Researcher: The target is a PepSY domain-containing protein from Psychrobacter, possibly just one domain of it: MLNPRNNKRYKNDDIEDSIKRDSRYPAIKQRAVNKVRSMGYRVEDIEFEEKNGRGVFEIEAKRGSQEYEILLGYPNLNVIKIEKD

The starting antibody Fv is: VH: EVQLVESGGGLVQPGGSLRLSCVASGLTFGDYTMSWVRQAPGKGLEWVSAILIEYGDTYYSDSVKGRFTISRDSSMNTLYLQMDSLRVEDTAVYFCARLQLRYLPGDDDDDDYTAYWGQGTLVTVSS VL: QSVVTQPPSVSAAPGQKVTISCSGGSFDDDDDLVSWYQQLPGTAPKLLIYDNNKRASGIPDRFSGSKSGTSATLDITGLQTGDEADYYCGTLEELIIRVVFGGGTKLTVL

Computed backbone of the complex, before any changes:
Amino acid sequence: MLNPRNNKRYKNDDIEDSIKRDSRYPAIKQRAVNKVRSMGYRVEDIEFEEKNGRGVFEIEAKRGSQEYEILLGYPNLNVIKIEKD
Amino acid sequence: EVQLVESGGGLVQPGGSLRLSCVASGLTFGDYTMSWVRQAPGKGLEWVSAILIEYGDTYYSDSVKGRFTISRDSSMNTLYLQMDSLRVEDTAVYFCARLQLRYLPGDDDDDDYTAYWGQGTLVTVSS
Amino acid sequence: QSVVTQPPSVSAAPGQKVTISCSGGSFDDDDDLVSWYQQLPGTAPKLLIYDNNKRASGIPDRFSGSKSGTSATLDITGLQTGDEADYYCGTLEELIIRVVFGGGTKLTVL
Repeated sequence: MLNPRNNKRYKNDDIEDSIKRDSRYPAIKQRAVNKVRSMGYRVEDIEFEEKNGRGVFEIEAKRGSQEYEILLGYPNLNVIKIEKD
Repeated sequence: EVQLVESGGGLVQPGGSLRLSCVASGLTFGDYTMSWVRQAPGKGLEWVSAILIEYGDTYYSDSVKGRFTISRDSSMNTLYLQMDSLRVEDTAVYFCARLQLRYLPGDDDDDDYTAYWGQGTLVTVSS
Repeated sequence: QSVVTQPPSVSAAPGQKVTISCSGGSFDDDDDLVSWYQQLPGTAPKLLIYDNNKRASGIPDRFSGSKSGTSATLDITGLQTGDEADYYCGTLEELIIRVVFGGGTKLTVL
């Protein structure tokens, strides 16, 4: 929970910021987009968040006209949830 | 030129096992989904299994779940189907295919898309 | 449960048009994308149409597809004897990478 910087970041922000500063993050983010596309979806948006102490990608996607929310775990990109919006 | 070549079919008794292989050439598996589809003699097409090659996620029809295992060897551009606890109703020609319906990323989904199918390998399950 | 229905057979004379239907209770409005496959006797299937109405590479425009509600159709105009084949629709079912094929339609060109 302790934020070692003057910015007073809490646990969620610290984990998210640390991961986003990792040199591997841009490549893993692109891999997340590519994975969702390989599953037959059109990717509309991707966000990175912390859930339950772990990093996740939250992806807005479409198939046909139907909207979906897809969560992938970081960094292994395991599928956590696929849900119709 | 893309080719998918299946092998490993044959005659087996109920309860037996077979391992099918599909070797791809001219097609890098990469970020594609690969599938097994079967066709019983005189019947229609039935989807069996799929794998996200790069990611390892696997999917199975209810009729084979728990008995069949799809896998790949990306270094050899090869897809496998391990079939255990075979039943008479598993008798079919088994096709390896890239069936992924096109996602619409916008810029490269135009006229060049097609699916690829192998010519199939026959599995006969009979006493 | 996920039954996709096609007529078992259709026939028409050379030069005519046929329409092959594909329907099922698993179709949702626009979230299922329909593809069509041709299987000539003794051969592997070949993709004709994907994404409801897009022609695969090398497919002539006398083959066309459409989807409306829970029904999809393949239209073949200018029938040729070489079009005699089995035709299957396939849909990407729901939330996972699963394809559901229709039962197939045998086209006879008389």

Modeller: Every structure and outcome here is computed, with no binding measurements behind it.

Researcher: Numbering each chain sequentially, what happens with heavy P105W, light D31W and light L33Y?

Modeller: They score below the starting design, which remains the parent. There, light D31 forms a salt bridge with target K84, light L33 rests against target R63 and G64, and heavy P105 grazes target R37. The variant cannot be placed reliably. Lost charge pairing or added bulk could be responsible.

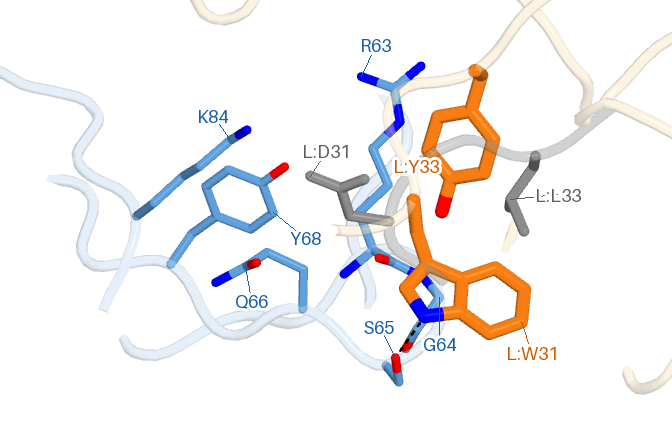
Light D31W and L33Y near target R63, G64 and K84, with old side chains gray, new ones orange and target residues blue. Each close-up shows one of several predicted models, with close polar atoms joined by dashes; the discussion ignores those that don't recur across predictions.

Researcher: What about light E94P, I96S and I97N?

Modeller: Predicted binding is much stronger, and this becomes the parent. Light E94 made a backbone hydrogen bond to target R63; proline makes one to target Y41 and nestles against Y41, R63 and Y68. The other two new side chains contribute little contact, while heavy L101 gains a backbone hydrogen bond to target R63. A rigid ring plausibly suits this aromatic patch, though no mutation is isolated.

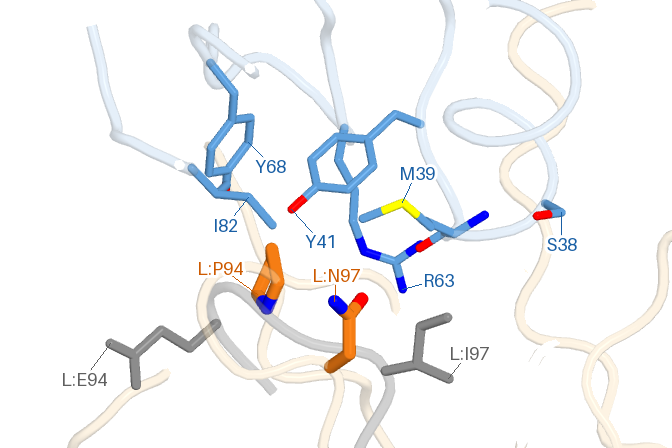
Light E94P and I97N near target M39, Y41, R63 and Y68.

Researcher: And heavy Y103H with light L95D?

Modeller: The pair comes out far behind in the prediction. Heavy Y103 covered target G40, R42, R63 and G64, whereas histidine meets only R37. Light L95 lay against target Y68, I82, E83 and K84, and aspartate keeps just faint contacts. A charge probably sits poorly on that partly hydrophobic surface.

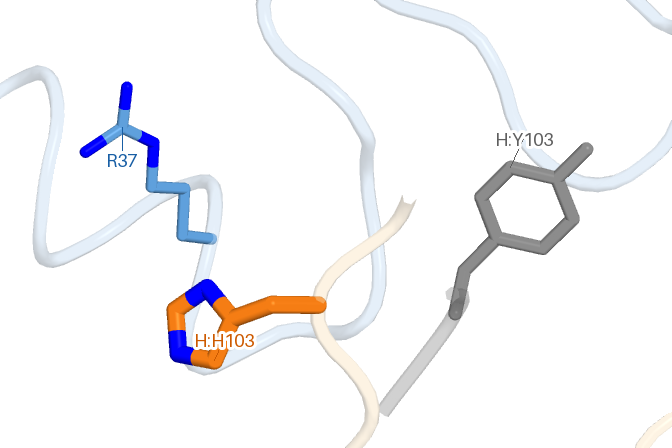
Heavy Y103H near target R37, with the old binder overlaid on the new pose.

Researcher: How do heavy E54K and L101Q fare?

Modeller: The calculation disfavors them. Lysine gives up heavy E54's salt bridge to target R31, unsurprisingly for two positive groups. Glutamine only brushes target G40, and the backbone bond to R63 disappears. I suspect the charge reversal, but the effects are mixed together.

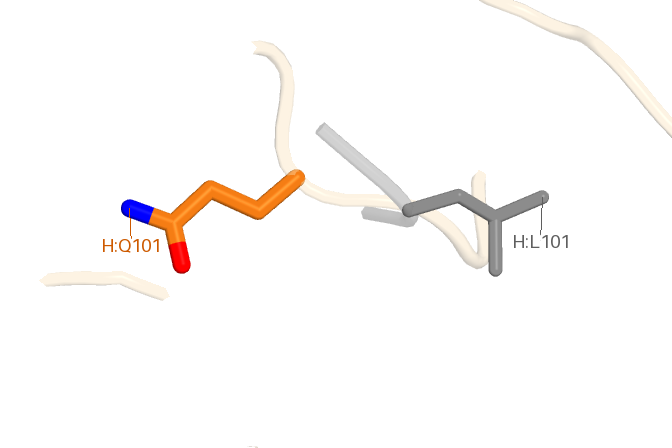
Heavy L101Q, with no target residue near enough to draw.

Researcher: Suppose light L92Y and L95Y go in together?

Modeller: That variant underperforms in silico. Light Y92 adds a backbone hydrogen bond to target R63, and light Y95 retains most of leucine's contacts. However, heavy L52, L101 and P105 lose contacts with target K35, R63 and R42, respectively. The larger rings may shift the heavy chain's seating.

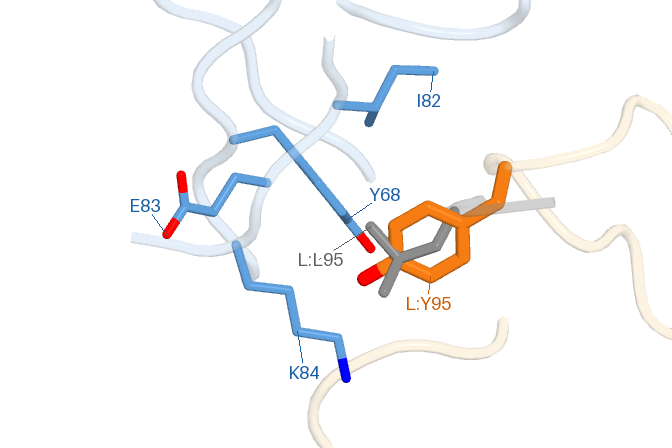
Light L95Y beside target Y68, I82, E83 and K84.

Researcher: What do heavy E54W and D57W do?

Modeller: They score far below the parent, with no dependable placement on the target. The original carboxylates pair with target R31 and K35 on the helix. Tryptophans cannot form those salt bridges and may also crowd the site.

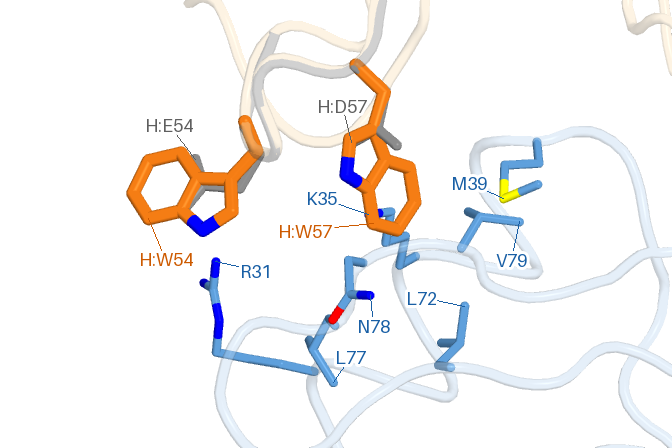
Heavy E54W and D57W near target R31 and K35, with the variant overlaid on the parent's pose.

Researcher: How about heavy Y103H with light L95A?

Modeller: Predicted binding is weaker. Of tyrosine's partners, histidine keeps only target R42, and alanine scarcely reaches target Y41 and I82. The setback is smaller than with aspartate at light 95, the only difference between those variants, suggesting that this position tolerates a small nonpolar group better than a negative charge.

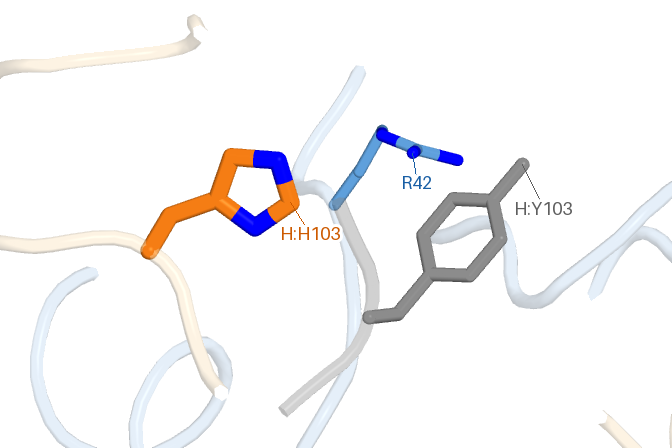
Heavy Y103H near target R42, with the old binder overlaid on the new pose.

Researcher: What comes of heavy L101R with light L95P?

Modeller: The combination comes out ahead in the prediction and becomes the parent. Heavy R101 loses the backbone bond to target R63 and merely skims R37 and G40. Light P95 retains only target I82, and light P94 loses its bond to target Y41. Meanwhile, heavy Q100 gains a hydrogen bond to target M39's backbone and contact with G40, and heavy R102 meets target R37. The benefit may be indirect, through reshaped loops.

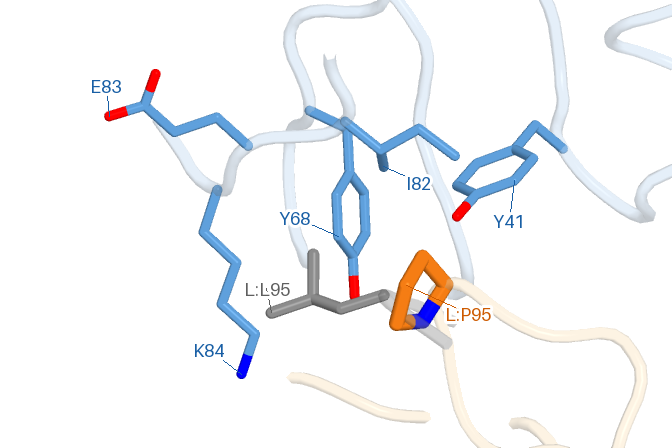
Light L95P near target Y68, I82 and K84.

Researcher: And heavy L52Y with light D32P and L33Y?

Modeller: They are strongly disfavored by the calculation, and the pose becomes uncertain. Heavy L52 fitted against target K35 and M39, light L33 against target R63, and light D32 had no consistent partner. The tyrosines may be too large, or proline may distort its loop.

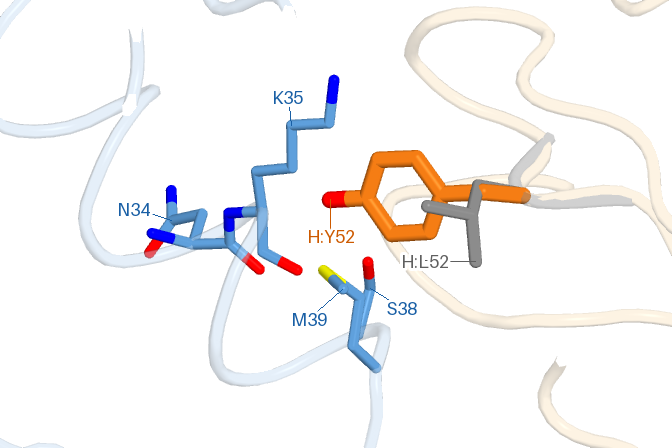
Heavy L52Y near target K35 and M39, with the variant overlaid on the parent's pose.

Researcher: Where do heavy T33I, L52G and Y55K land?

Modeller: Far behind in the prediction, without a trustworthy pose. In the parent, heavy T33 hydrogen-bonds to target S38's backbone. Heavy Y55 bonds to the backbone of target R31 and K35 while lying along R31, N34 and K35. Losing both hydroxyls and heavy L52's hydrophobic side chain probably undoes the hold on this helix.

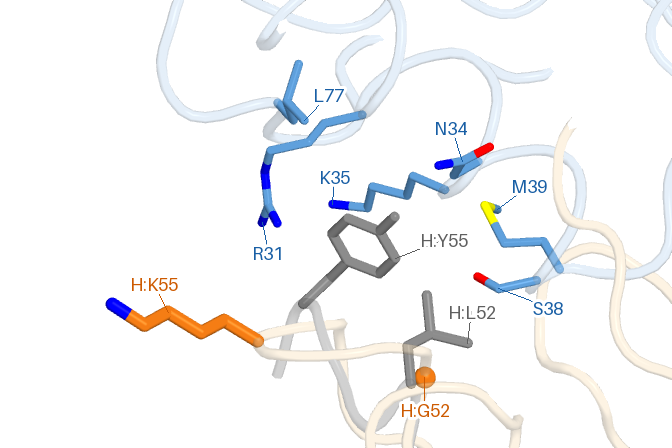
Heavy Y55K and L52G near target R31, K35 and M39, with the variant overlaid on the parent's pose.

Researcher: What follows from heavy E54W with Y55N?

Modeller: Predicted binding is much weaker, and no reliable complex emerges. Tryptophan cannot keep the salt bridge to target R31, and asparagine is probably too short to reproduce tyrosine's contacts along the helix.

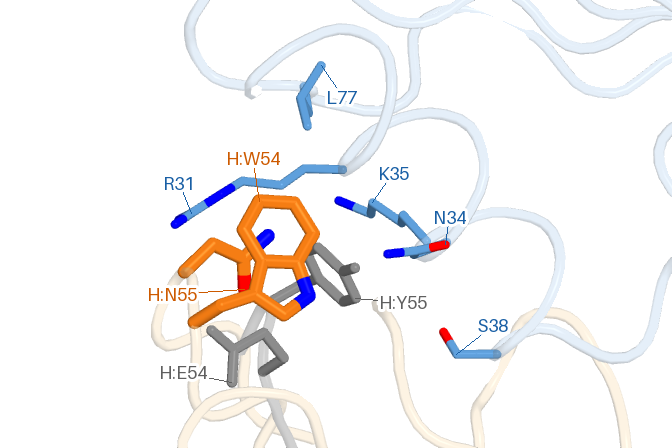
Heavy Y55N and E54W near target R31, N34 and K35.

Researcher: How does heavy L52T with Y55Q compare?

Modeller: It underperforms by a wide margin in silico. Threonine contacts target S38 instead of K35 and M39. Glutamine still meets target K35 but hydrogen-bonds to S38. Heavy E54 trades its salt bridge with target R31 for a hydrogen bond to N34, suggesting that the loop slips along the helix.

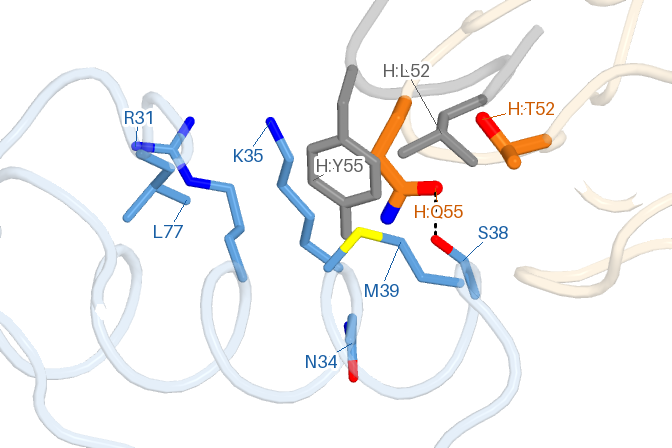
Heavy Y55Q and L52T near target K35, S38 and M39.

Researcher: What about heavy Y55F and P105E?

Modeller: They score below the parent. Phenylalanine preserves the contacts with target R31, N34 and K35 but lacks the hydroxyl for the backbone bonds. Glutamate hardly engages target R37, which proline rested against, despite the opposite charges. Either loss could matter.

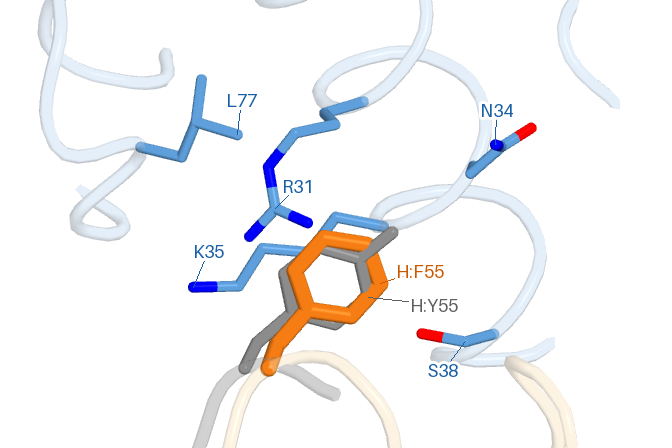
Heavy Y55F against target R31, N34 and K35.

Researcher: And heavy Y59R with L104K?

Modeller: The calculation disfavors them heavily. Both originals were peripheral, heavy Y59 by target M39 and heavy L104 by target R37 and R42, and neither replacement finds a firm partner. Light D30 also loses its backbone bond with target S65. Added positive charge near a basic surface may contribute, but these contacts don't explain so large a drop.

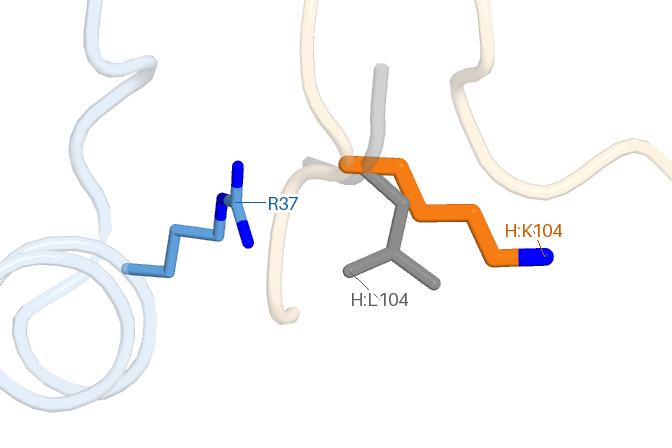
Heavy L104K near target R37.

Researcher: What happens with heavy D31Y and R101K?

Modeller: They score about level with the parent, which stays. Tyrosine makes fuller contact with target N34 than aspartate did, and lysine skims target R37 and G40 as arginine did. Heavy D109 gains a salt bridge with target R42, while heavy R102 leaves target R37. New contacts need not bring a net gain.

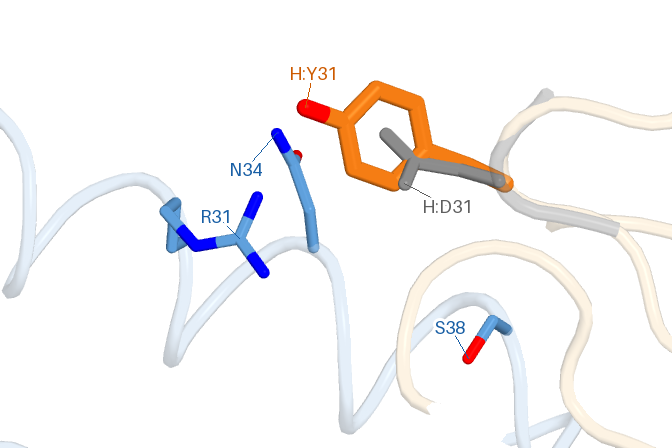
Heavy D31Y near target R31, N34 and S38.

Researcher: How do heavy I53V and light V99W fare?

Modeller: They outperform the parent in silico and are kept. Neither position has a consistent target contact before or after, and heavy Q100 loses its bond to target M39's backbone. The contacts don't explain the gain, which might arise from packing within the antibody.

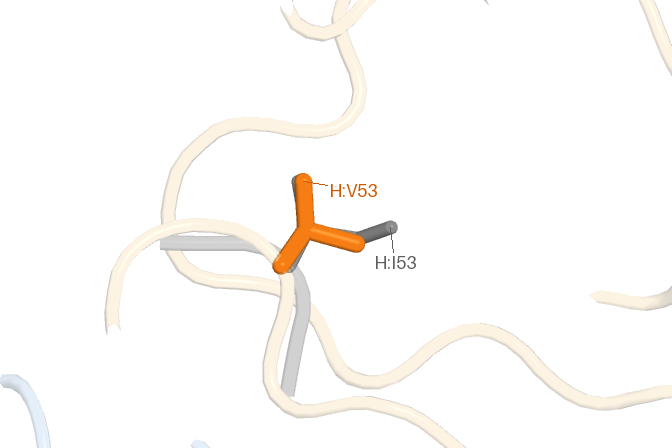
Heavy I53V, with no target residue near enough to draw.

Researcher: Which design is best overall?

Modeller: That last one, which scores far above the start and has a confidently predicted interface. It carries heavy I53V and L101R with light E94P, L95P, I96S, I97N and V99W.

Its sequence is: VH: EVQLVESGGGLVQPGGSLRLSCVASGLTFGDYTMSWVRQAPGKGLEWVSAILVEYGDTYYSDSVKGRFTISRDSSMNTLYLQMDSLRVEDTAVYFCARLQRRYLPGDDDDDDYTAYWGQGTLVTVSS VL: QSVVTQPPSVSAAPGQKVTISCSGGSFDDDDDLVSWYQQLPGTAPKLLIYDNNKRASGIPDRFSGSKSGTSATLDITGLQTGDEADYYCGTLEPPSNRWVFGGGTKLTVL

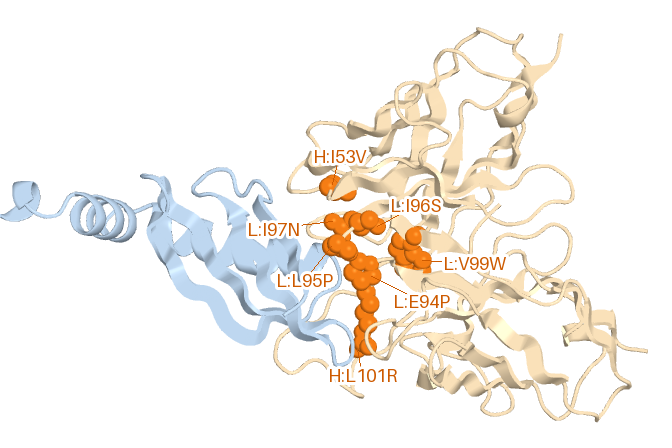
The final complex, with the target pale blue, the binder pale orange and side chains changed from the start as orange spheres.

Researcher: So what does this target want from a binder?

Modeller: Along the target helix, the predictions favor carboxylates at heavy 54 and 57 for R31 and K35, leucine at heavy 52 against K35 and M39, and hydroxyls from heavy T33 and Y55 reaching the backbone. Heavy Y103 covers target G40 and R42.

On the target's strands, they favor compact nonpolar side chains: light P94 against R63 and Y68, light P95 against I82, and light L33 and L92 against R63. Light D31 supplies a negative partner for target K84.

They disfavor losing those salt bridges, replacing heavy Y55 or Y103, enlarging the contact leucines and putting aspartate at light 95. Extra positive charge calls for caution, although heavy R101 is accepted near target R42. Because mutations come in groups, these preferences for individual positions remain inferences.